Client: The target is the bacterial crossover junction endodeoxyribonuclease RuvC.

Target sequence: MKILGIRVEPKKTTFVVINCEGDNFTIINNECIKVPAALDFPEKLKYIRSCVLDILREYTISIAGIRIAESNSQNLDVTRLHIEGVIQEAFASSSVDKYFTGRKTSIASRLNMKPKQLELIIKGNNGYELLGHWELLKNNNAREAALVAMGALA

Starting minibinder: MALSLVIRQFEELLEALRQGHLELAEFFAEELREGFAEVPPENYGKYARYYRIFKEARARYERMR

Backbone model:
């Protein structure tokens, strides 16, 4: 089965696809959906939703996780919030069996670690040995996408 | 690379060209160029049909610039 994890930024949405075979978890894709500035905002949302639904179908995703903004963020971006909402709606409108909306503490709890341990893994200071091809994730957003996917599985 | 994203970006490029929306067409043409550059050789056959159509659409876009 395959698991999807998503991390949203205002201008691009990072996703990771994980293949699960028994106890073996392997990253099989990591990409970004960039949002064209030339689209009106409703069309940006439509485009992102369409892309996410395409990915859910292509990989036959069973379990999906999305990393959502912290409720106490000082730099909360309204565009990010709208995109997060559209992606959650896409999960609900799809064949996904189970989905998870995660923040730092809930992801850490799902993965049986402390938030500070999770933070070190996100920043690349520590590895995450459960995921094959972890080294291919080159930035914090890709690592968060992978970790929220694993949180959705738990 | 997700094949469905390639297909969708291609459809968006064609629609932008049909409308004469050159800024949007440039965005999708660049995304497709970058995506194809990252396709491993063993996967070329999987994308060959779409690549030919993409080359034609891109040539049309370049004439309109």
């Amino acid at each position: 089965m395959k698991i999807l994890g998503i991390r949203v930024e205002p201008k691009k949405t990072t996703f990771v696809v994980i293949n699960c075979e028994g106890d073996n978890f392997t990253i099989i894709n990591n990409e970004c959906i960039k949002v064209p500035a030339a689209l009106d905002f409703p069309e940006k949302l439509k485009y992102i939703r369409s892309c996410v639904l395409d990915i859910l179908r292509e990989y036959t995703i069973s379990i999906a996780g999305i990393r959502i903004a912290e409720s106490n963020s000082q730099n909360l971006d309204v565009t990010r919030l709208h995109i997060e909402g559209v992606i959650q709606e896409a999960f609900a409108s799809s064949s996904v069996d189970k989905y998870f909306t995660g923040r730092k503490t809930s992801i850490a709890s799902r993965l049986n670690m402390k938030p500070k341990q999770l933070e070190l893994i996100i920043k690349g200071n520590n590895g995450y040995e459960l995921l094959g091809h972890w080294e291919l994730l080159k930035n914090n957003n890709a690592r968060e996408a992978a970790l929220v996917a694993m949180g959705a599985l738990a | 690379m997700a094949l469905s994203l390639v297909i969708r970006q291609f459809e968006e490029l064609l629609e932008a060209l049909r409308q004469g929306h050159l800024e949007l067409a440039e965005f999708f043409a660049e995304e497709l160029r970058e995506g194809f550059a990252e396709v491993p050789p063993e996967n070329y056959g999987k994308y060959a049909r779409y690549y030919r159509i993409f080359k034609e659409a891109r040539a049309r876009y370049e004439r309109m610039r």

Consultant: All structures and binding outcomes here are computed predictions, not measurements.

Client: Is the R8->Y/F27->I/E31->Q design going to bind the target worse?

Consultant: Yes, it is predicted to be far worse. In the starting baseline, binder R8 and E31 form salt bridges with target D54 and K34 respectively, while binder F27 lies against target K34, V35 and P36. The variant has no reliable placement, so I can't apportion blame.

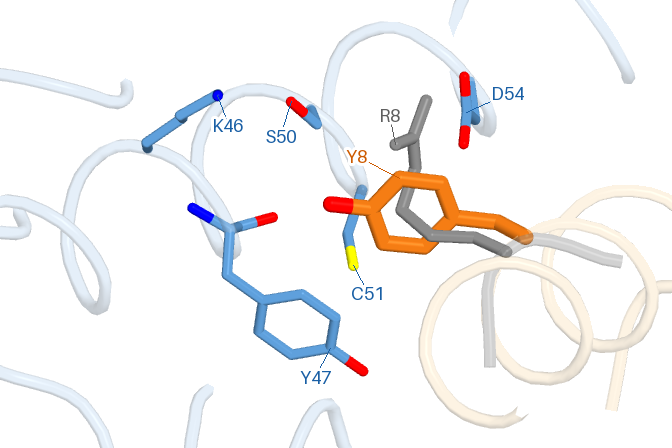
R8->Y overlaid on the baseline pose, with the old side chain gray, the new one orange, and target residues, including Y47 and D54, blue. Only one of the repeated predictions is pictured each time, with dashes for its possible hydrogen bonds; only those that persist from model to model count as bonds in the text.

Client: Summarise the binding consequence of S4->T/L5->Y/E31->Q.

Consultant: Greatly reduced predicted binding. Binder T4 still hydrogen-bonds to target E58, but Y5 trades leucine's contacts with target F15 and I55 for I33, and Q31 loses the salt bridge to target K34. Poorer hydrophobic fit and lost charge pairing may both contribute.

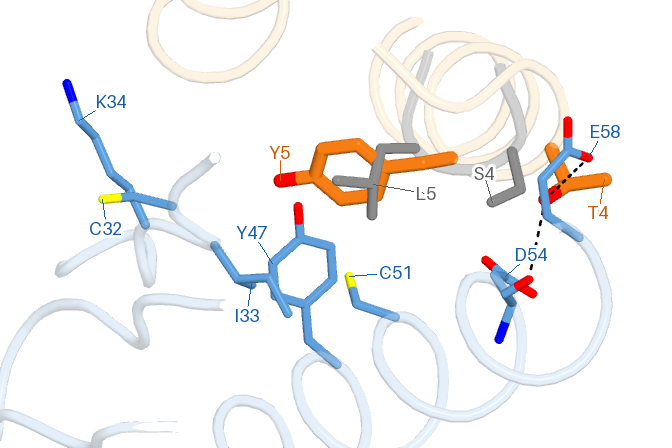
L5->Y and S4->T near target I33, C51, D54 and E58.

Client: Would M1->R/R8->E/F27->L be a step backward?

Consultant: Yes, modelled binding worsens sharply, and no dependable pose emerges. Binder E8 would put a negative charge where arginine pairs with target D54. Repulsion is plausible, but the other swaps prevent a clean attribution.

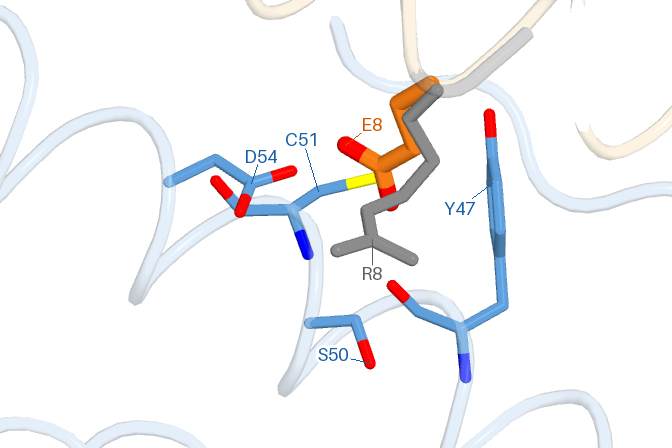
R8->E overlaid on the baseline pose beside target Y47, S50, C51 and D54.

Client: Tighter or looser binding after R8->Y/F27->E?

Consultant: Much looser, by prediction. The binder gives up its positive partner for target D54 and replaces the ring against target V35 and P36 with a carboxylate. Either could hurt, but the pose is too uncertain to describe new contacts.

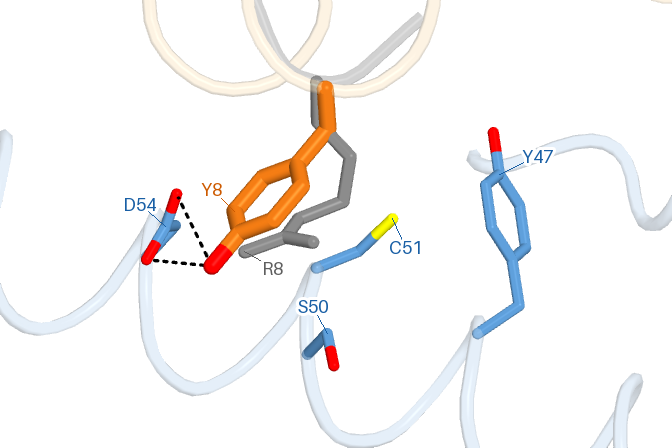
R8->Y with target Y47, S50, C51 and D54.

Client: Suppose E12->Y is introduced. What happens to binding?

Consultant: It is expected to improve, and this becomes the baseline. Both side chains touch target Y47, so the contacts alone don't explain the gain. An aromatic ring probably makes a better neighbour for that tyrosine than a carboxylate, which prefers water.

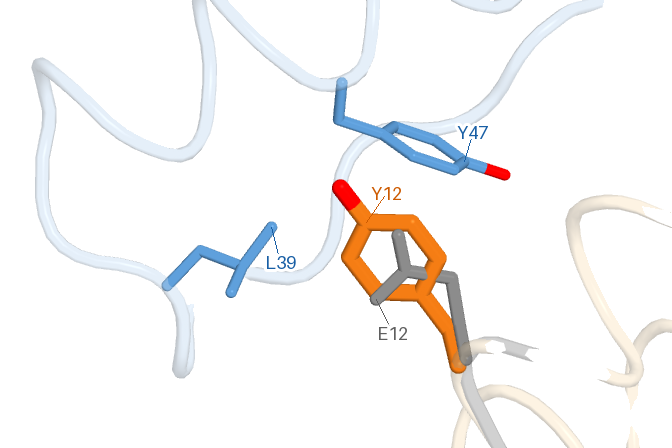
E12->Y beside target L39 and Y47.

Client: Suppose someone swaps in R8->Q. Is that an upgrade?

Consultant: No, a predicted downgrade. Glutamine still touches target Y47 but loses S50 and the salt bridge to D54. That charge pair seems worth having, even though it places the binder's arginine near the positive target R57.

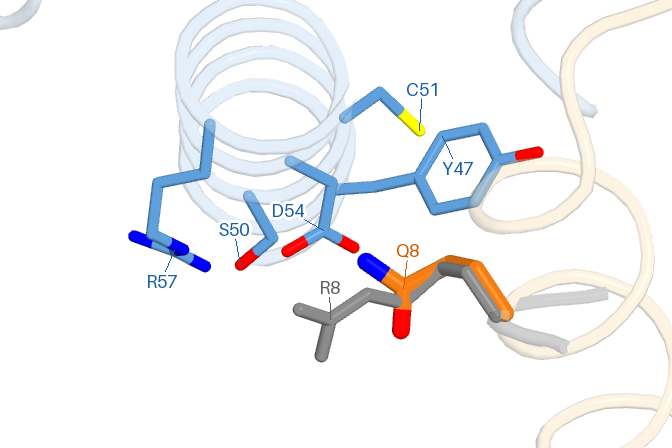
R8->Q among target Y47, S50, D54 and R57.

Client: Is the A2->T design going to bind worse?

Consultant: No, about equally in the predictions, so A2 stays. Threonine keeps the backbone hydrogen bond to target E31 and adds hydrogen bonds to target N29, E31 and Y59. These may merely replace bonds to water, and binder M1 and S4 lose some packing.

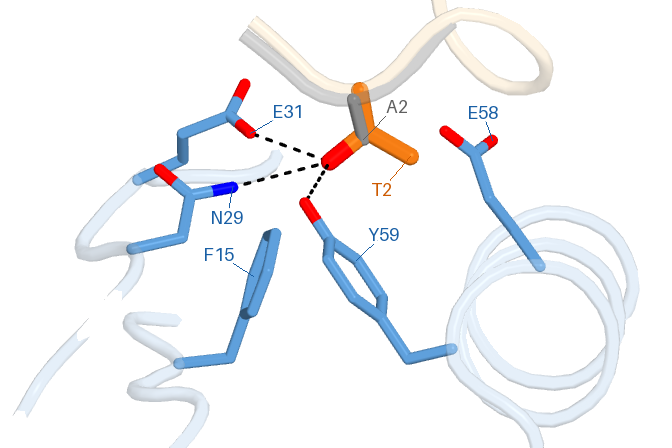
A2->T near target N29, E31, E58 and Y59.

Client: Sum up what F27->V does to binding.

Consultant: Computed binding falls steeply. Phenylalanine spans target K34, V35 and P36, whereas valine reaches only P36, and binder L24 loses its own contact with that proline. Valine appears too small to cover this stretch.

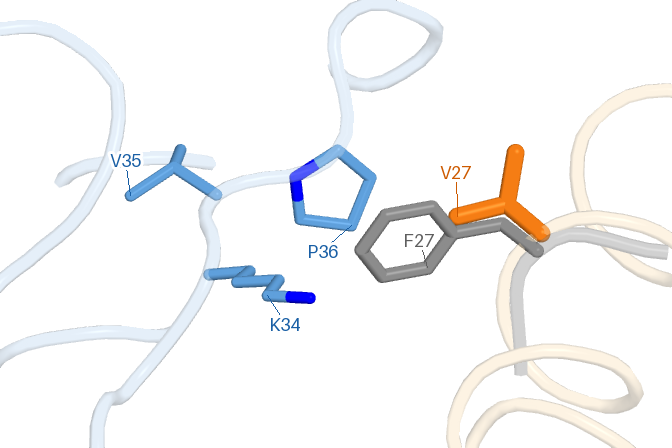
F27->V against target K34, V35 and P36.

Client: Would Q9->R/N43->E/F54->Y set the binder back?

Consultant: No, it is a predicted step forward, and all three swaps enter the baseline. Binder Q9 only grazes target Y47, while the longer R9 hydrogen-bonds to the backbone of target C32. Binder positions 43 and 54, in helix 3, make no lasting target contact before or after. The new bond is a possible explanation, but no design isolates it.

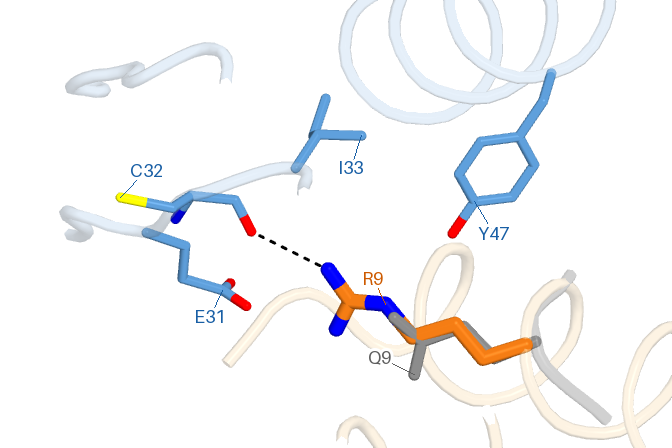
Q9->R with target E31, C32, I33 and Y47.

Client: Tighter or looser after F28->I?

Consultant: Looser, as modelled. From helix 2, binder F28 rests against both target P36 and Y47, which isoleucine scarcely reaches. Binder R8 and L24 also lose contacts, suggesting that the ring helps seat its neighbours.

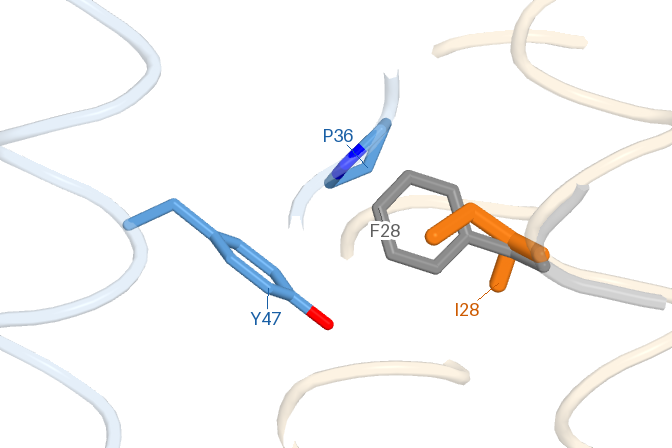
F28->I beside target P36 and Y47.

Client: What would happen to binding with L5->F?

Consultant: It would probably weaken, the predictions say. Phenylalanine retains leucine's contacts with target F15, C51 and I55 and adds I33, but binder S4 loses its packing against target E58. The extra bulk may shift helix 1, so touching more need not mean fitting better.

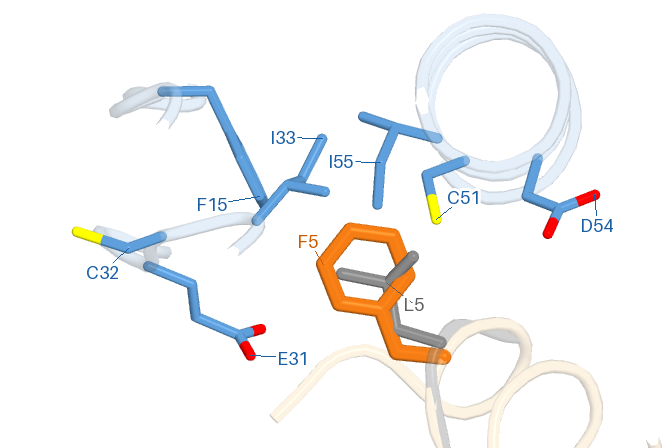
L5->F among target F15, I33, C51 and I55.

Client: Would swapping in E23->D/F28->Q be an upgrade?

Consultant: No, a computed downgrade. The shorter binder D23 no longer holds contact with target A38, and polar Q28 only brushes target P36 and Y47. This echoes F28->I, though the aspartate may contribute too.

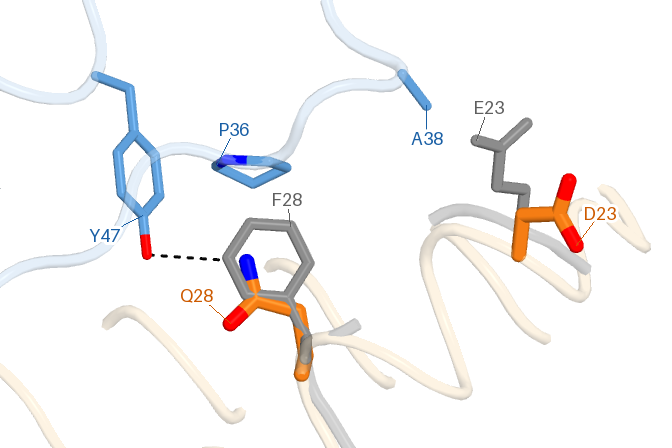
F28->Q and E23->D near target P36, A38 and Y47.

Client: Will the L5->K design bind worse?

Consultant: Yes, worse by prediction. Lysine forms a salt bridge with target E31 but abandons the hydrophobic patch of F15, C51 and I55. Binder R9 also loses its bond to target C32. The new charge pair apparently cannot repay those losses.

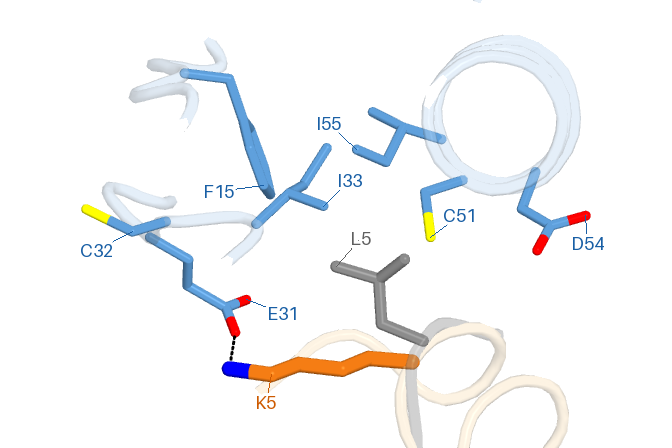
L5->K with target F15, E31, C51 and I55.

Client: What is the binding consequence of E23->Y?

Consultant: Essentially unaltered predicted binding, so the baseline keeps E23. Glutamate sits against target A38, while tyrosine hardly meets it. That contact seems to contribute little.

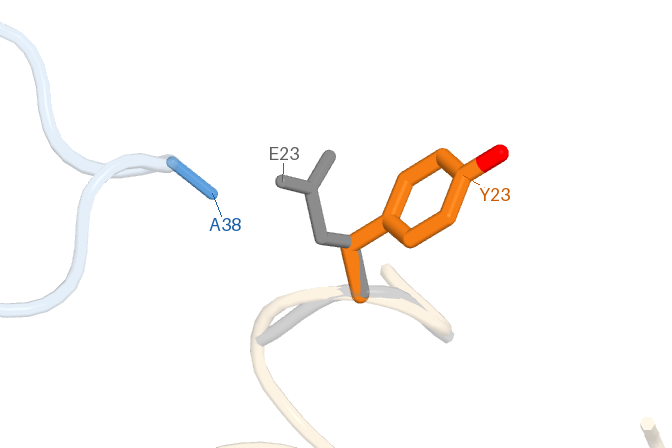
E23->Y beside target A38.

Client: Would A2->R/R9->H/E31->Q be a step backward?

Consultant: Yes, expected binding worsens. Binder R2 gains a salt bridge to target E58, but H9 exchanges the bond to target C32 for contact with Y47, and Q31 loses the charge pairing with target K34. The losses seem to outweigh the gains, though no single swap can be blamed.

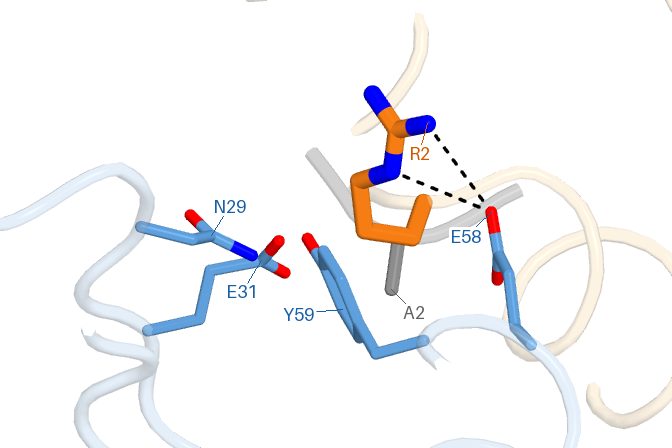
A2->R near target N29, E31, E58 and Y59.

Client: Tighter or looser with A2->S/L3->F/Y12->E?

Consultant: Looser, the predictions indicate. Binder positions 2 and 3 keep their backbone hydrogen bonds, S2 adds a bond to target E58, and E12 still touches target Y47. Since E12->Y helps on its own, reversing it is the likeliest cause.

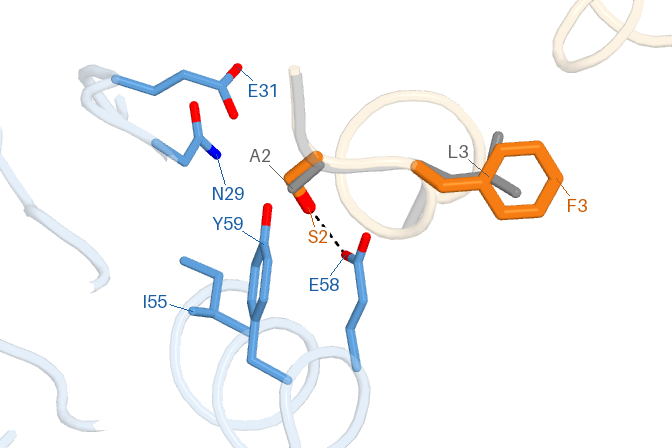
A2->S and L3->F near target E31, I55, E58 and Y59.

Client: Suppose A2->L/L3->R/F28->L goes in. What happens?

Consultant: Binding is expected to weaken greatly. Binder L2 gains contacts with target I55, E58 and Y59, but R3 loses the backbone bond to target E58. Binder L28 leaves target P36 and only skims Y47. That fits the other swaps at position 28, although the N-terminal changes may deepen the drop.

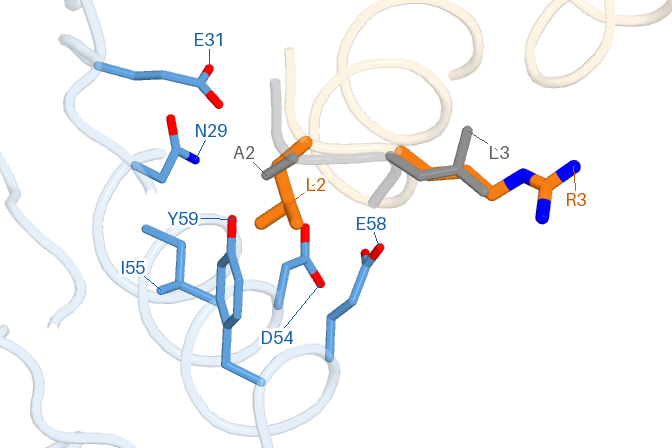
A2->L and L3->R with target E31, I55, E58 and Y59.

Client: Is F27->L alone an upgrade?

Consultant: No, a large predicted downgrade. Leucine loses the ring's hold on target K34, V35 and P36 and merely grazes A37 and A38. Binder L24 again parts from target P36. Hydrophobicity alone looks insufficient, and the broad, flat ring probably matters.

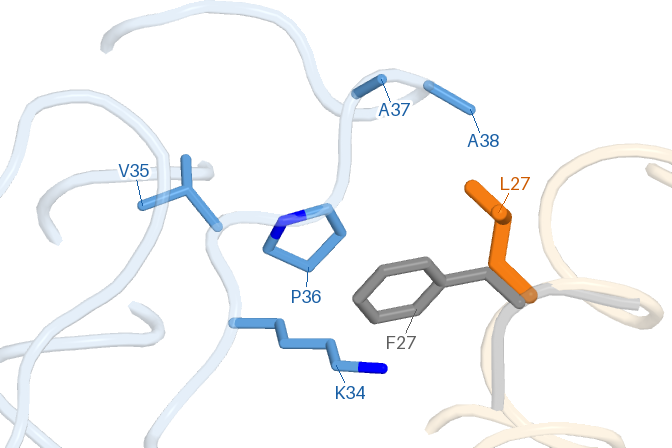
F27->L alongside target K34 through A38.

Client: Is the F10->L/E56->R design going to bind worse?

Consultant: No, it is predicted to bind better, and both swaps join the baseline. Neither binder position 10, in helix 1, nor 56, in helix 3, touches the target consistently before or after, and binder R8 loses contact with target Y47. The contacts don't explain this gain.

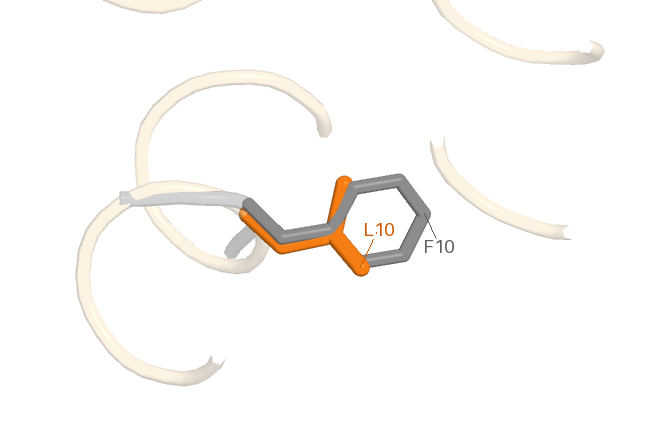
F10->L, with no target residue close enough to be drawn.

Client: Which design is best overall?

Consultant: The one carrying Q9->R/F10->L/E12->Y/N43->E/F54->Y/E56->R. Its predicted binding is far better than the starting design's, and its interface is modelled with confidence.

Final sequence: MALSLVIRRLEYLLEALRQGHLELAEFFAEELREGFAEVPPEEYGKYARYYRIYKRARARYERMR

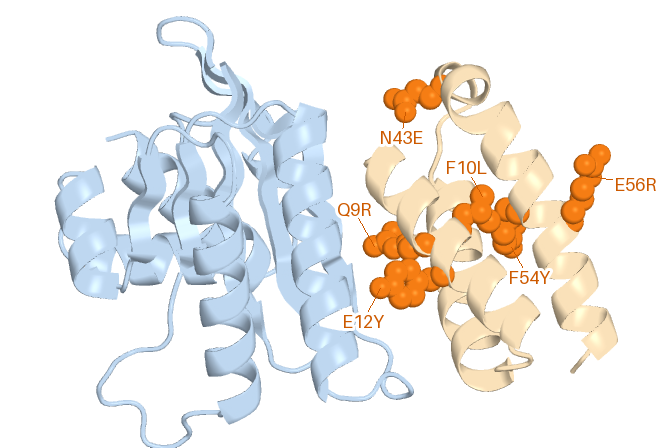
The final complex, with the target pale blue, the binder pale orange, and side chains that differ from the start as orange spheres.

Client: What does this target want from a binder?

Consultant: The predictions favor aromatic rings at three binder positions: F27 across target K34 to P36, F28 against target P36 and Y47, and Y12 beside target Y47. At binder position 5, they favor leucine for the target's F15, C51 and I55 patch.

Around that core, they favor binder R8 paired with target D54. The best design also has binder R9 bonding to the target C32 backbone, binder E31 and E34 pairing with target K34, and N-terminal hydrogen bonds to target E31 and E58, though their separate contributions are untested.

They argue against replacing binder F27 or F28 with aliphatic or polar side chains, putting a ring or positive charge at position 5, removing the charge at 8, or returning glutamate to 12. Extra contacts at position 2 bring no evident predicted gain.